# Nanobody substitutions against a DUF1643 domain-containing protein

The target is a DUF1643 domain-containing protein: MNKDAIFSVCGKYRYAISRTWDATKPYALFIGLNPSYADADLDDPTLKRCISFAQNWGFGGVRIANLFAYVCTDRFEMMRFPEPVGADNDKYLAELIAGAGIVVAAWGNEGRHLKRSAVVRAFLPVDTKCFKINATGEPMHPLYVHGDTKLIPFLMPDNAAVGC

The starting nanobody, numbered sequentially along its chain, is: EVQLVESGGGLVQPGRSLTLSCAASGFDFRHKTMGWYRQAPGKQRELVAAIGIRDTYYADSVKGRFTISRDNAKNSIYLQMNSLRPEDTALYYCALLRYVGGMGGRFSVDYWGQGTQVTVSS

The predicted pose of the binder on its target:
């Protein structure tokens, strides 16, 4: 399995992490809230879940990007940090989305912080998926889904769920 | 096989400039973080500058005087060293970097070049 990660040179931001087991197949892209402690060599629980899903779906790899590139295990510390997005994050997101076989939104309710989920929604593919849409309208985080959970569309048609 | 080949070292007078070059081969250069380290006599090897895809880092001792750059078409990085001082005298190494530790981490060096000597003396 090929393992890699893209950090800012200052080390405060992780723009992407990847695991590839079949380079001839497309990768699945998951977009989360913010990175934790995973790096090129070390997996965290979220990355392990995403690998399992991508393998079961028949993809050749996984990549994880985030609404906020700031590396932090405590989401409240991340939300207090003055510049949590990272200067290059939107450029990396656009490139990763363009190369993905599937895009899965999975950042949870805190994606509303700084209206960040609204910014990213504007450049998601129309066929973007998620596991569940929470009552807030934000997509569910992958740690809490059952292993056989089916993907649903994330971007609602203009008339779907009106009045909810 | 990964190879990193430095060039451009030499003897220069204080206040003058040098440009170091590092030609890389054996890996996909375009998406890698690269760096320049230096080792003065009797001291530990230290990071001088690093370059990612879109960002750079400089040690405080060289900030404003040194500039790291890359040319992806030539698989090369450069270190422009201006206003050189005697304390910049060192063996300069090109390095292929990987960030480790996730949180508050550090660069680990995957591969070193052989080094090129820079001597700043009257």
């Amino acid at each position: 399995m090929n393992k890699d990660a893209i950090f800012s040179v200052c080390g405060k931001y992780r723009y992407a992490i990847s695991r590839t087991w079949d380079a001839t197949k497309p990768y699945a892209l998951f977009i989360g809230l913010n990175p934790s402690y995973a790096d090129a060599d070390l997996d965290d629980p979220t990355l392990k879940r995403c690998i399992s899903f991508a393998q079961n779906w028949g993809f050749g790899g996984v990549r994880i990007a985030n609404l906020f590139a700031y590396v932090c295990t405590d989401r409240f510390e991340m939300m207090r940090f003055p510049e949590p997005v990272g200067a290059d994050n939107d450029k990396y997101l656009a490139e990763l989305i363009a190369g993905a076989g599937i895009v899965v939104a999975a950042w949870g309710n805190e994606g509303r912080h700084l209206k960040r989920s609204a910014v990213v929604r504007a450049f998601l593919p129309v066929d973007t998926k998620c596991f569940k849409i929470n009552a807030t309208g934000e997509p569910m985080h992958p740690l809490y889904v059952h292993g056989d959970t089916k993907l649903i569309p994330f971007l609602m048609p203009d008339n779907a769920a009106v009045g909810c | 096989e990964v190879q990193l080949v430095e060039s451009g070292g030499g003897l220069v007078q204080p206040g003058r400039s040098l440009t170091l070059s590092c030609a890389a081969s054996g890996f996909d250069f375009r998406h890698k973080t690269m760096g320049w380290y230096r080792q003065a006599p009797g001291k530990q090897r230290e990071l001088v500058a690093a370059i990612g895809i879109r960002d750079t880092y400089y040690a405080d001792s060289v900030k404003g005087r040194f500039t790291i750059s890359r040319d992806n078409a030539k698989n090369s990085i450069y270190l422009q060293m201006n206003s050189l001082r005697p304390e910049d005298t060192a063996l300069y190494y090109c390095a292929l970097l990987r960030y480790v530790g996730g949180m508050g981490g550090r660069f680990s060096v995957d591969y070193w070049g052989q080094g090129t000597q820079v001597t700043v003396s009257s």

All structures and binding outcomes here are computed predictions, with no experiment behind them.

## CDR2 against the target's nonpolar side chains

The first round puts aspartate in place of the binder's Tyr57, which rests against target Val9. The substitution may render the binder more potent than the starting design. Asp57 still touches Val9, while the backbone of binder Gly102 loses a hydrogen bond to target Asp39. The aromatic ring seems dispensable, but these contacts do not explain the gain. This variant becomes the parent, the design on which further substitutions are made and judged.

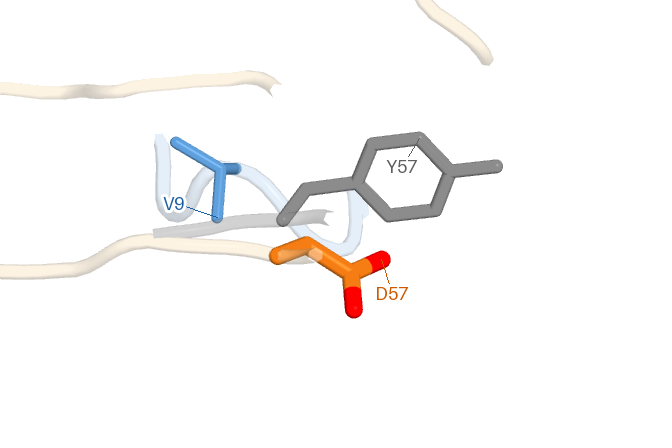
Aspartate (orange) in place of binder Tyr57 (gray), beside target Val9 (blue). In every panel, a dashed line is a polar contact in that particular model; the text counts only contacts that most of the models share.

Next comes valine in place of the binder's Ile53, which lies against target Ile6 and Tyr92. The predicted interaction benefits greatly. Val53 keeps both partners, and in CDR1, His31 now touches and hydrogen-bonds to target Asp4, although binder Asp28 also comes near that like charge. Valine is one carbon smaller and may let the neighboring loops settle more closely. The parent now carries Val53 and Asp57.

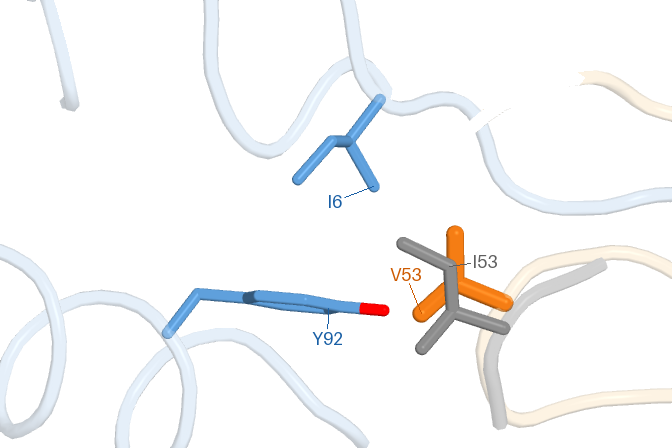
Valine in place of binder Ile53, with target Ile6 and Tyr92.

Asparagine is then tried in place of the binder's Gly52, which only grazes target Val9. The swap is expected to leave a far weaker binder, and the parent stays. No reliable pose emerges, so there are no new contacts to inspect. Glycine fits tight spaces and adopts unusual backbone angles, and either property could matter here.

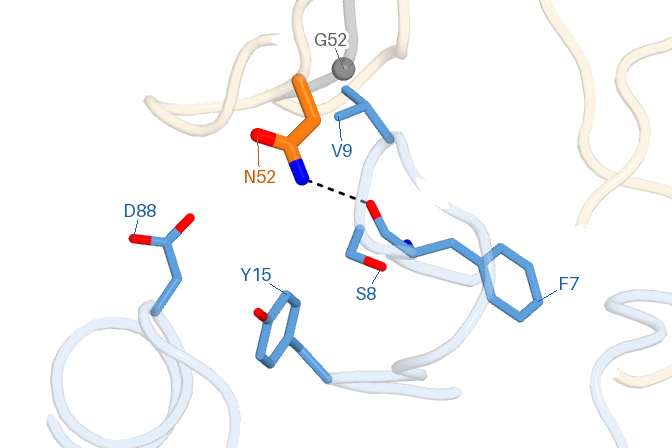
The site of asparagine in place of binder Gly52, with target Phe7, Ser8 and Val9.

## CDR3 and CDR2 around the Val9 loop and the helix

This round places arginine at the binder's Tyr99, a CDR3 residue that contacts target Phe7, Gly11 and Ala38 and hydrogen-bonds to the Gly11 backbone. Modelled engagement fades sharply, so tyrosine is kept. Arg99 still meets Phe7 and Gly11, but loses Ala38 and bonds to the target's Val9 backbone instead. The pose shifts: binder Arg54 gains a salt bridge to target Asp88, and the backbones of binder Gly101 and Gly102 bond to target Asp39, while binder His31 lets go of target Asp4. The new polar contacts apparently cannot make up for the arrangement that tyrosine supports.

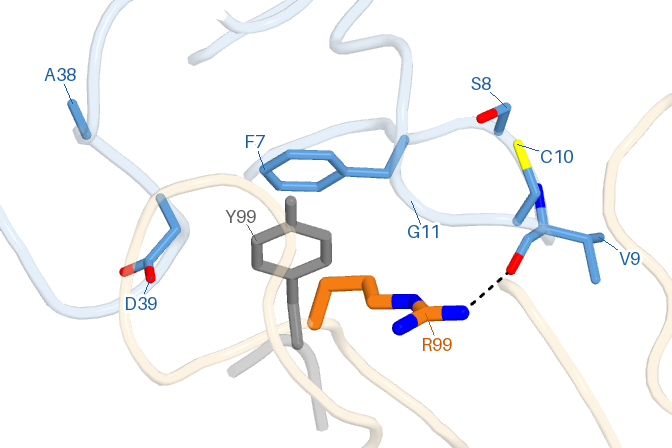
Arginine in place of binder Tyr99, with target Phe7, Val9, Gly11 and Ala38.

Back in CDR2, isoleucine goes in place of Arg54, which lies along Asp88, Lys91 and Tyr92 of a target helix and forms a salt bridge with its Glu95. Relative to the parent, this greatly weakens the predicted association, and it is dropped. The variant cannot be placed on the target with confidence. A short, branched hydrocarbon probably lacks both the reach and the charge to engage Glu95.

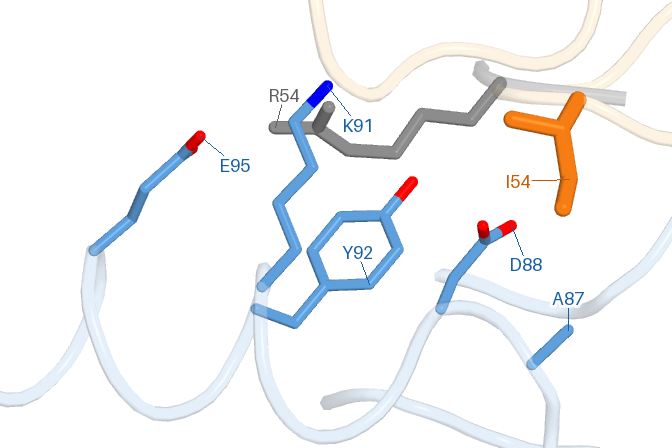
The site of isoleucine in place of binder Arg54, with target Asp88, Lys91, Tyr92 and Glu95.

Methionine in place of the binder's Ile51 changes a residue that just brushes target Val9. It may leave the binder about as potent as the parent, which is retained. Met51 makes the same marginal contact, suggesting that neither side chain contributes much to the interface.

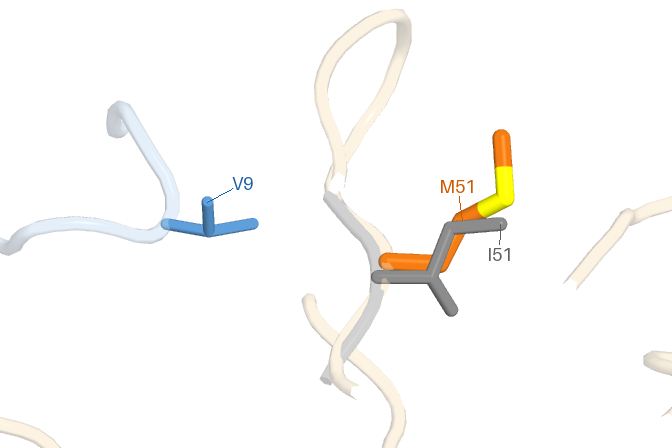
Methionine in place of binder Ile51, near target Val9.

Phenylalanine in place of the binder's Tyr99 removes only the hydroxyl from the residue that touches target Phe7, Gly11 and Ala38 and bonds to the Gly11 backbone. The computed interaction suffers, and the parent stands. Phe99 keeps all three packing partners but loses the hydrogen bond. Arginine also loses that bond and fares worse still, so the ring and the hydroxyl probably each contribute.

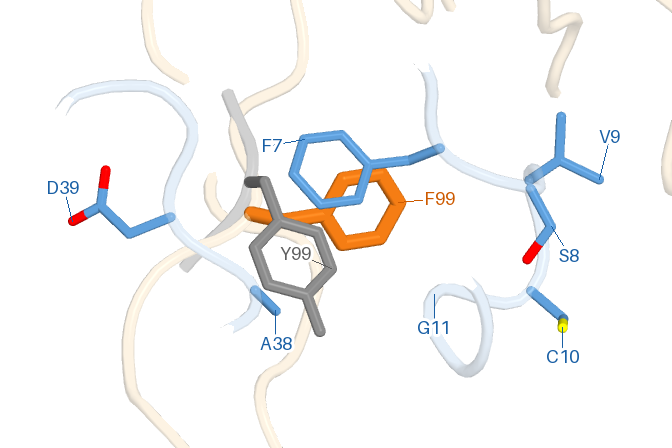
Phenylalanine in place of binder Tyr99, with target Phe7, Gly11 and Ala38.

## Polar side chains of CDR1 and CDR2

The next round puts phenylalanine in place of the binder's His31, which sits against Asp4 and Ile6 on a target strand and hydrogen-bonds to Asp4. This is predicted to leave a much weaker binder, so histidine remains. Phe31 keeps Ile6 and reaches target Tyr92 and Glu95, but gives up Asp4. Its ring cannot donate a conventional hydrogen bond, and the new packing seems a poor exchange.

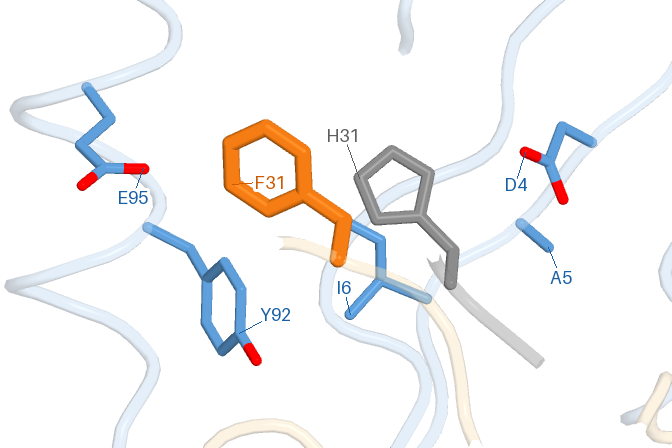
Phenylalanine in place of binder His31, with target Asp4, Ile6, Tyr92 and Glu95.

Serine now goes in place of the binder's Asp55, which contacts target Ser8 and Val9, hydrogen-bonds to the Val9 backbone and sits near the like charge of target Asp88. Predicted engagement falls steeply, and the substitution is set aside. No dependable pose is found. Removing a repulsion might look helpful, but the shorter serine may fail to reproduce a backbone bond that matters more.

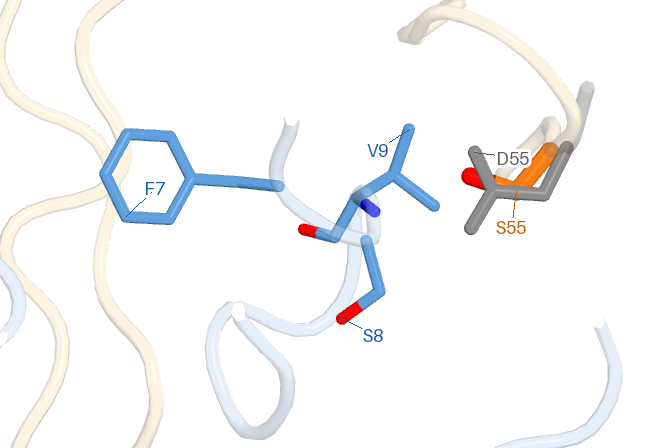
Serine in place of binder Asp55, laid onto the parent's pose, with target Phe7, Ser8 and Val9.

Asparagine in place of the binder's Arg54 brings a neutral, polar group to the position that spans target Asp88, Lys91 and Tyr92 and pairs with Glu95. It greatly weakens the modelled association, leaving the parent unchanged. Of those partners, Asn54 keeps only Asp88, to which it hydrogen-bonds. The pose shifts, with binder His31 leaving target Asp4 for Tyr92 and Glu95, and binder Arg98 meeting target Ala40. Polarity alone appears unable to replace arginine's length and charge.

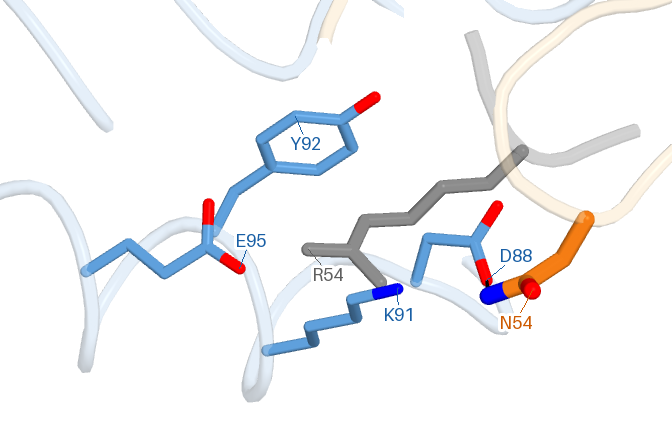
Asparagine in place of binder Arg54, with target Asp88, Lys91, Tyr92 and Glu95.

Aspartate in place of the same Arg54 reverses the charge that lies along the helix and pairs with target Glu95. This may render the binder far less potent, and it is not carried forward. The prediction settles on no trustworthy pose. Like isoleucine and asparagine, aspartate cannot form that salt bridge, and it may also be repelled by target Asp88 and Glu95.

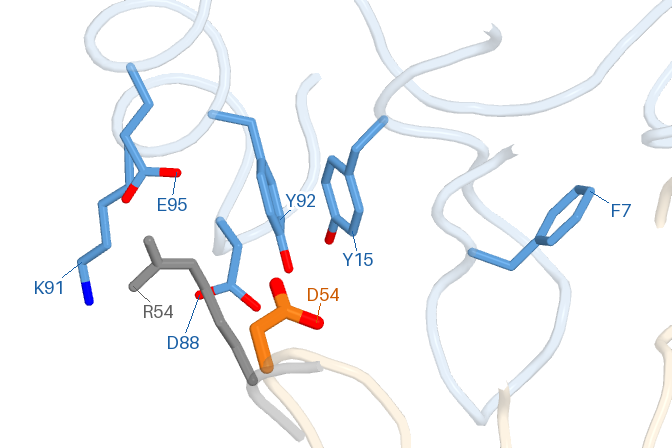
Aspartate in place of binder Arg54, laid onto the parent's pose, with target Asp88, Lys91, Tyr92 and Glu95.

Glutamate in place of the binder's Asp28 lengthens an acidic side chain that sits close to target Asp4. The predicted interaction is essentially unaffected, so the parent keeps aspartate. Glu28 is no longer near Asp4 and only skims target Asn2. The repulsion probably costs little, as is common where water can screen charges at the rim of an interface.

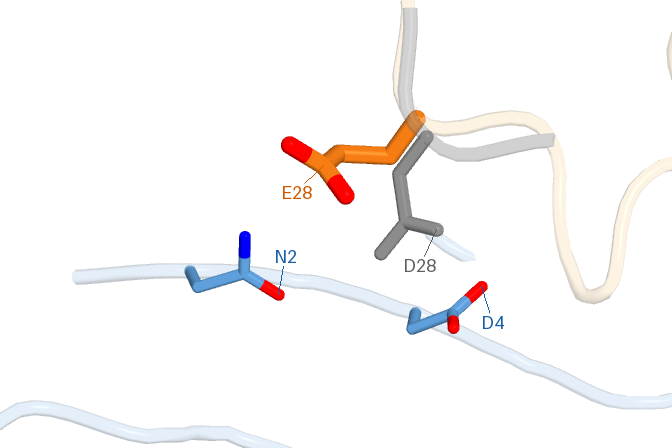
Glutamate in place of binder Asp28, with target Asn2 and Asp4.

## Along the target's N-terminal strand and loop

In CDR3, serine goes in place of Phe107, whose ring leans on target Phe7 and Val9. The swap is expected to leave a weaker binder and is not kept. Ser107 makes no lasting contact with the target, although binder Thr33 now touches Val9. A small, polar side chain likely leaves part of this hydrophobic patch uncovered.

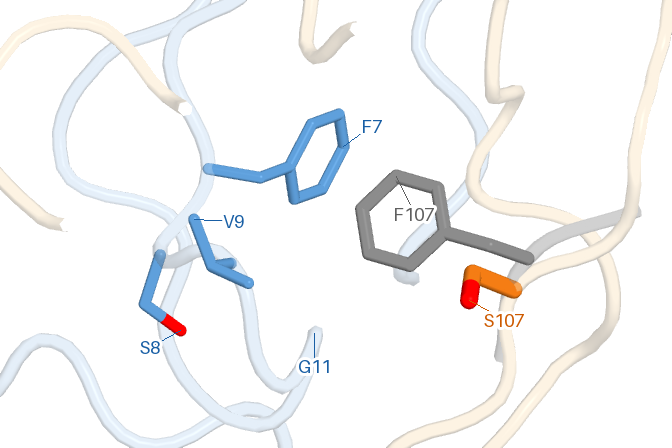
Serine in place of binder Phe107, with target Phe7 and Val9.

Tyrosine in place of the binder's Asp55 alters the residue that touches target Ser8 and Val9 and bonds to the Val9 backbone. Computed engagement fades markedly, and aspartate stays. The variant has no convincing pose, so the cause is uncertain. Since both the small serine and the bulky tyrosine do badly, the site may need aspartate's particular size and hydrogen-bonding geometry.

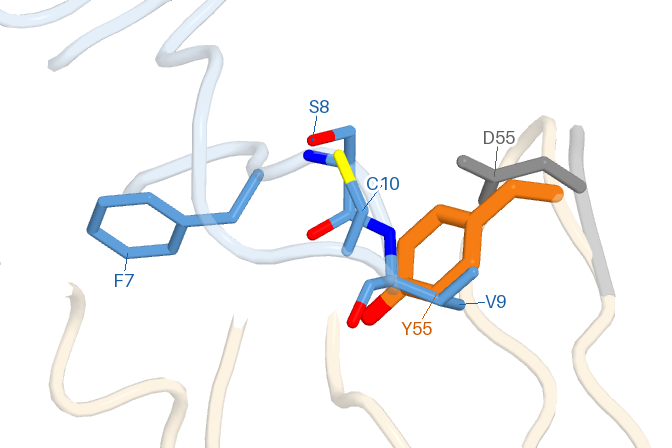
Tyrosine in place of binder Asp55, laid onto the parent's pose, with target Phe7, Ser8, Val9 and Cys10.

Isoleucine in place of the binder's His31 replaces the ring that contacts target Asp4 and Ile6 and hydrogen-bonds to Asp4. Relative to the parent, it greatly weakens the predicted association and is discarded. Ile31 touches both residues but makes no hydrogen bond. Phenylalanine loses the same bond, which points to it as histidine's main contribution.

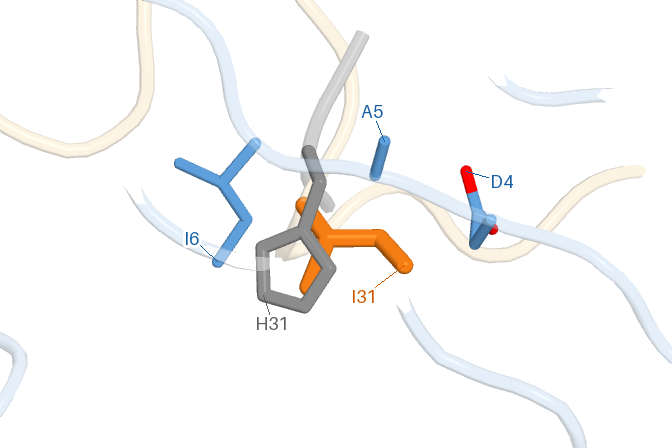
Isoleucine in place of binder His31, with target Asp4, Ala5 and Ile6.

## The whole interface

The best design overall has valine in place of Ile53 and aspartate in place of Tyr57: EVQLVESGGGLVQPGRSLTLSCAASGFDFRHKTMGWYRQAPGKQRELVAAIGVRDTDYADSVKGRFTISRDNAKNSIYLQMNSLRPEDTALYYCALLRYVGGMGGRFSVDYWGQGTQVTVSS

It is predicted to bind far better than the starting nanobody, with moderate confidence in the modelled interface.

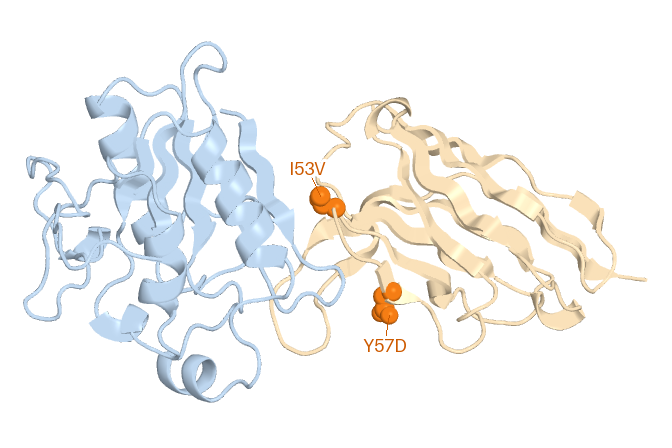
The final complex, with the target pale blue, the binder pale orange, and binder Val53 and Asp57 as orange spheres.

The predictions favor a binder that holds the target's strand and loop from Asp4 to Gly11 together with the helix from Asp88 to Glu95. In CDR1, that means a hydrogen-bonding His31 and a positive Lys32, which forms a salt bridge with target Asp4, although Lys32 is never varied. In CDR2, they favor glycine at 52, a compact valine at 53 against target Ile6 and Tyr92, a long, positive arginine at 54 for target Glu95, and aspartate at 55 for the target's Val9 backbone. Aspartate is preferred to tyrosine at 57, for unclear reasons. In CDR3, they favor aromatic rings at 99 and 107 over target Phe7, with tyrosine at 99 to bond to the target's Gly11 backbone.

Binder positions 28 and 51 tolerate the conservative substitutions tried. The predictions argue against nonpolar residues at 31, an added side chain at 52, short or uncharged residues at 54, loss of either CDR3 ring, and replacing Asp55 merely because it lies near a like charge.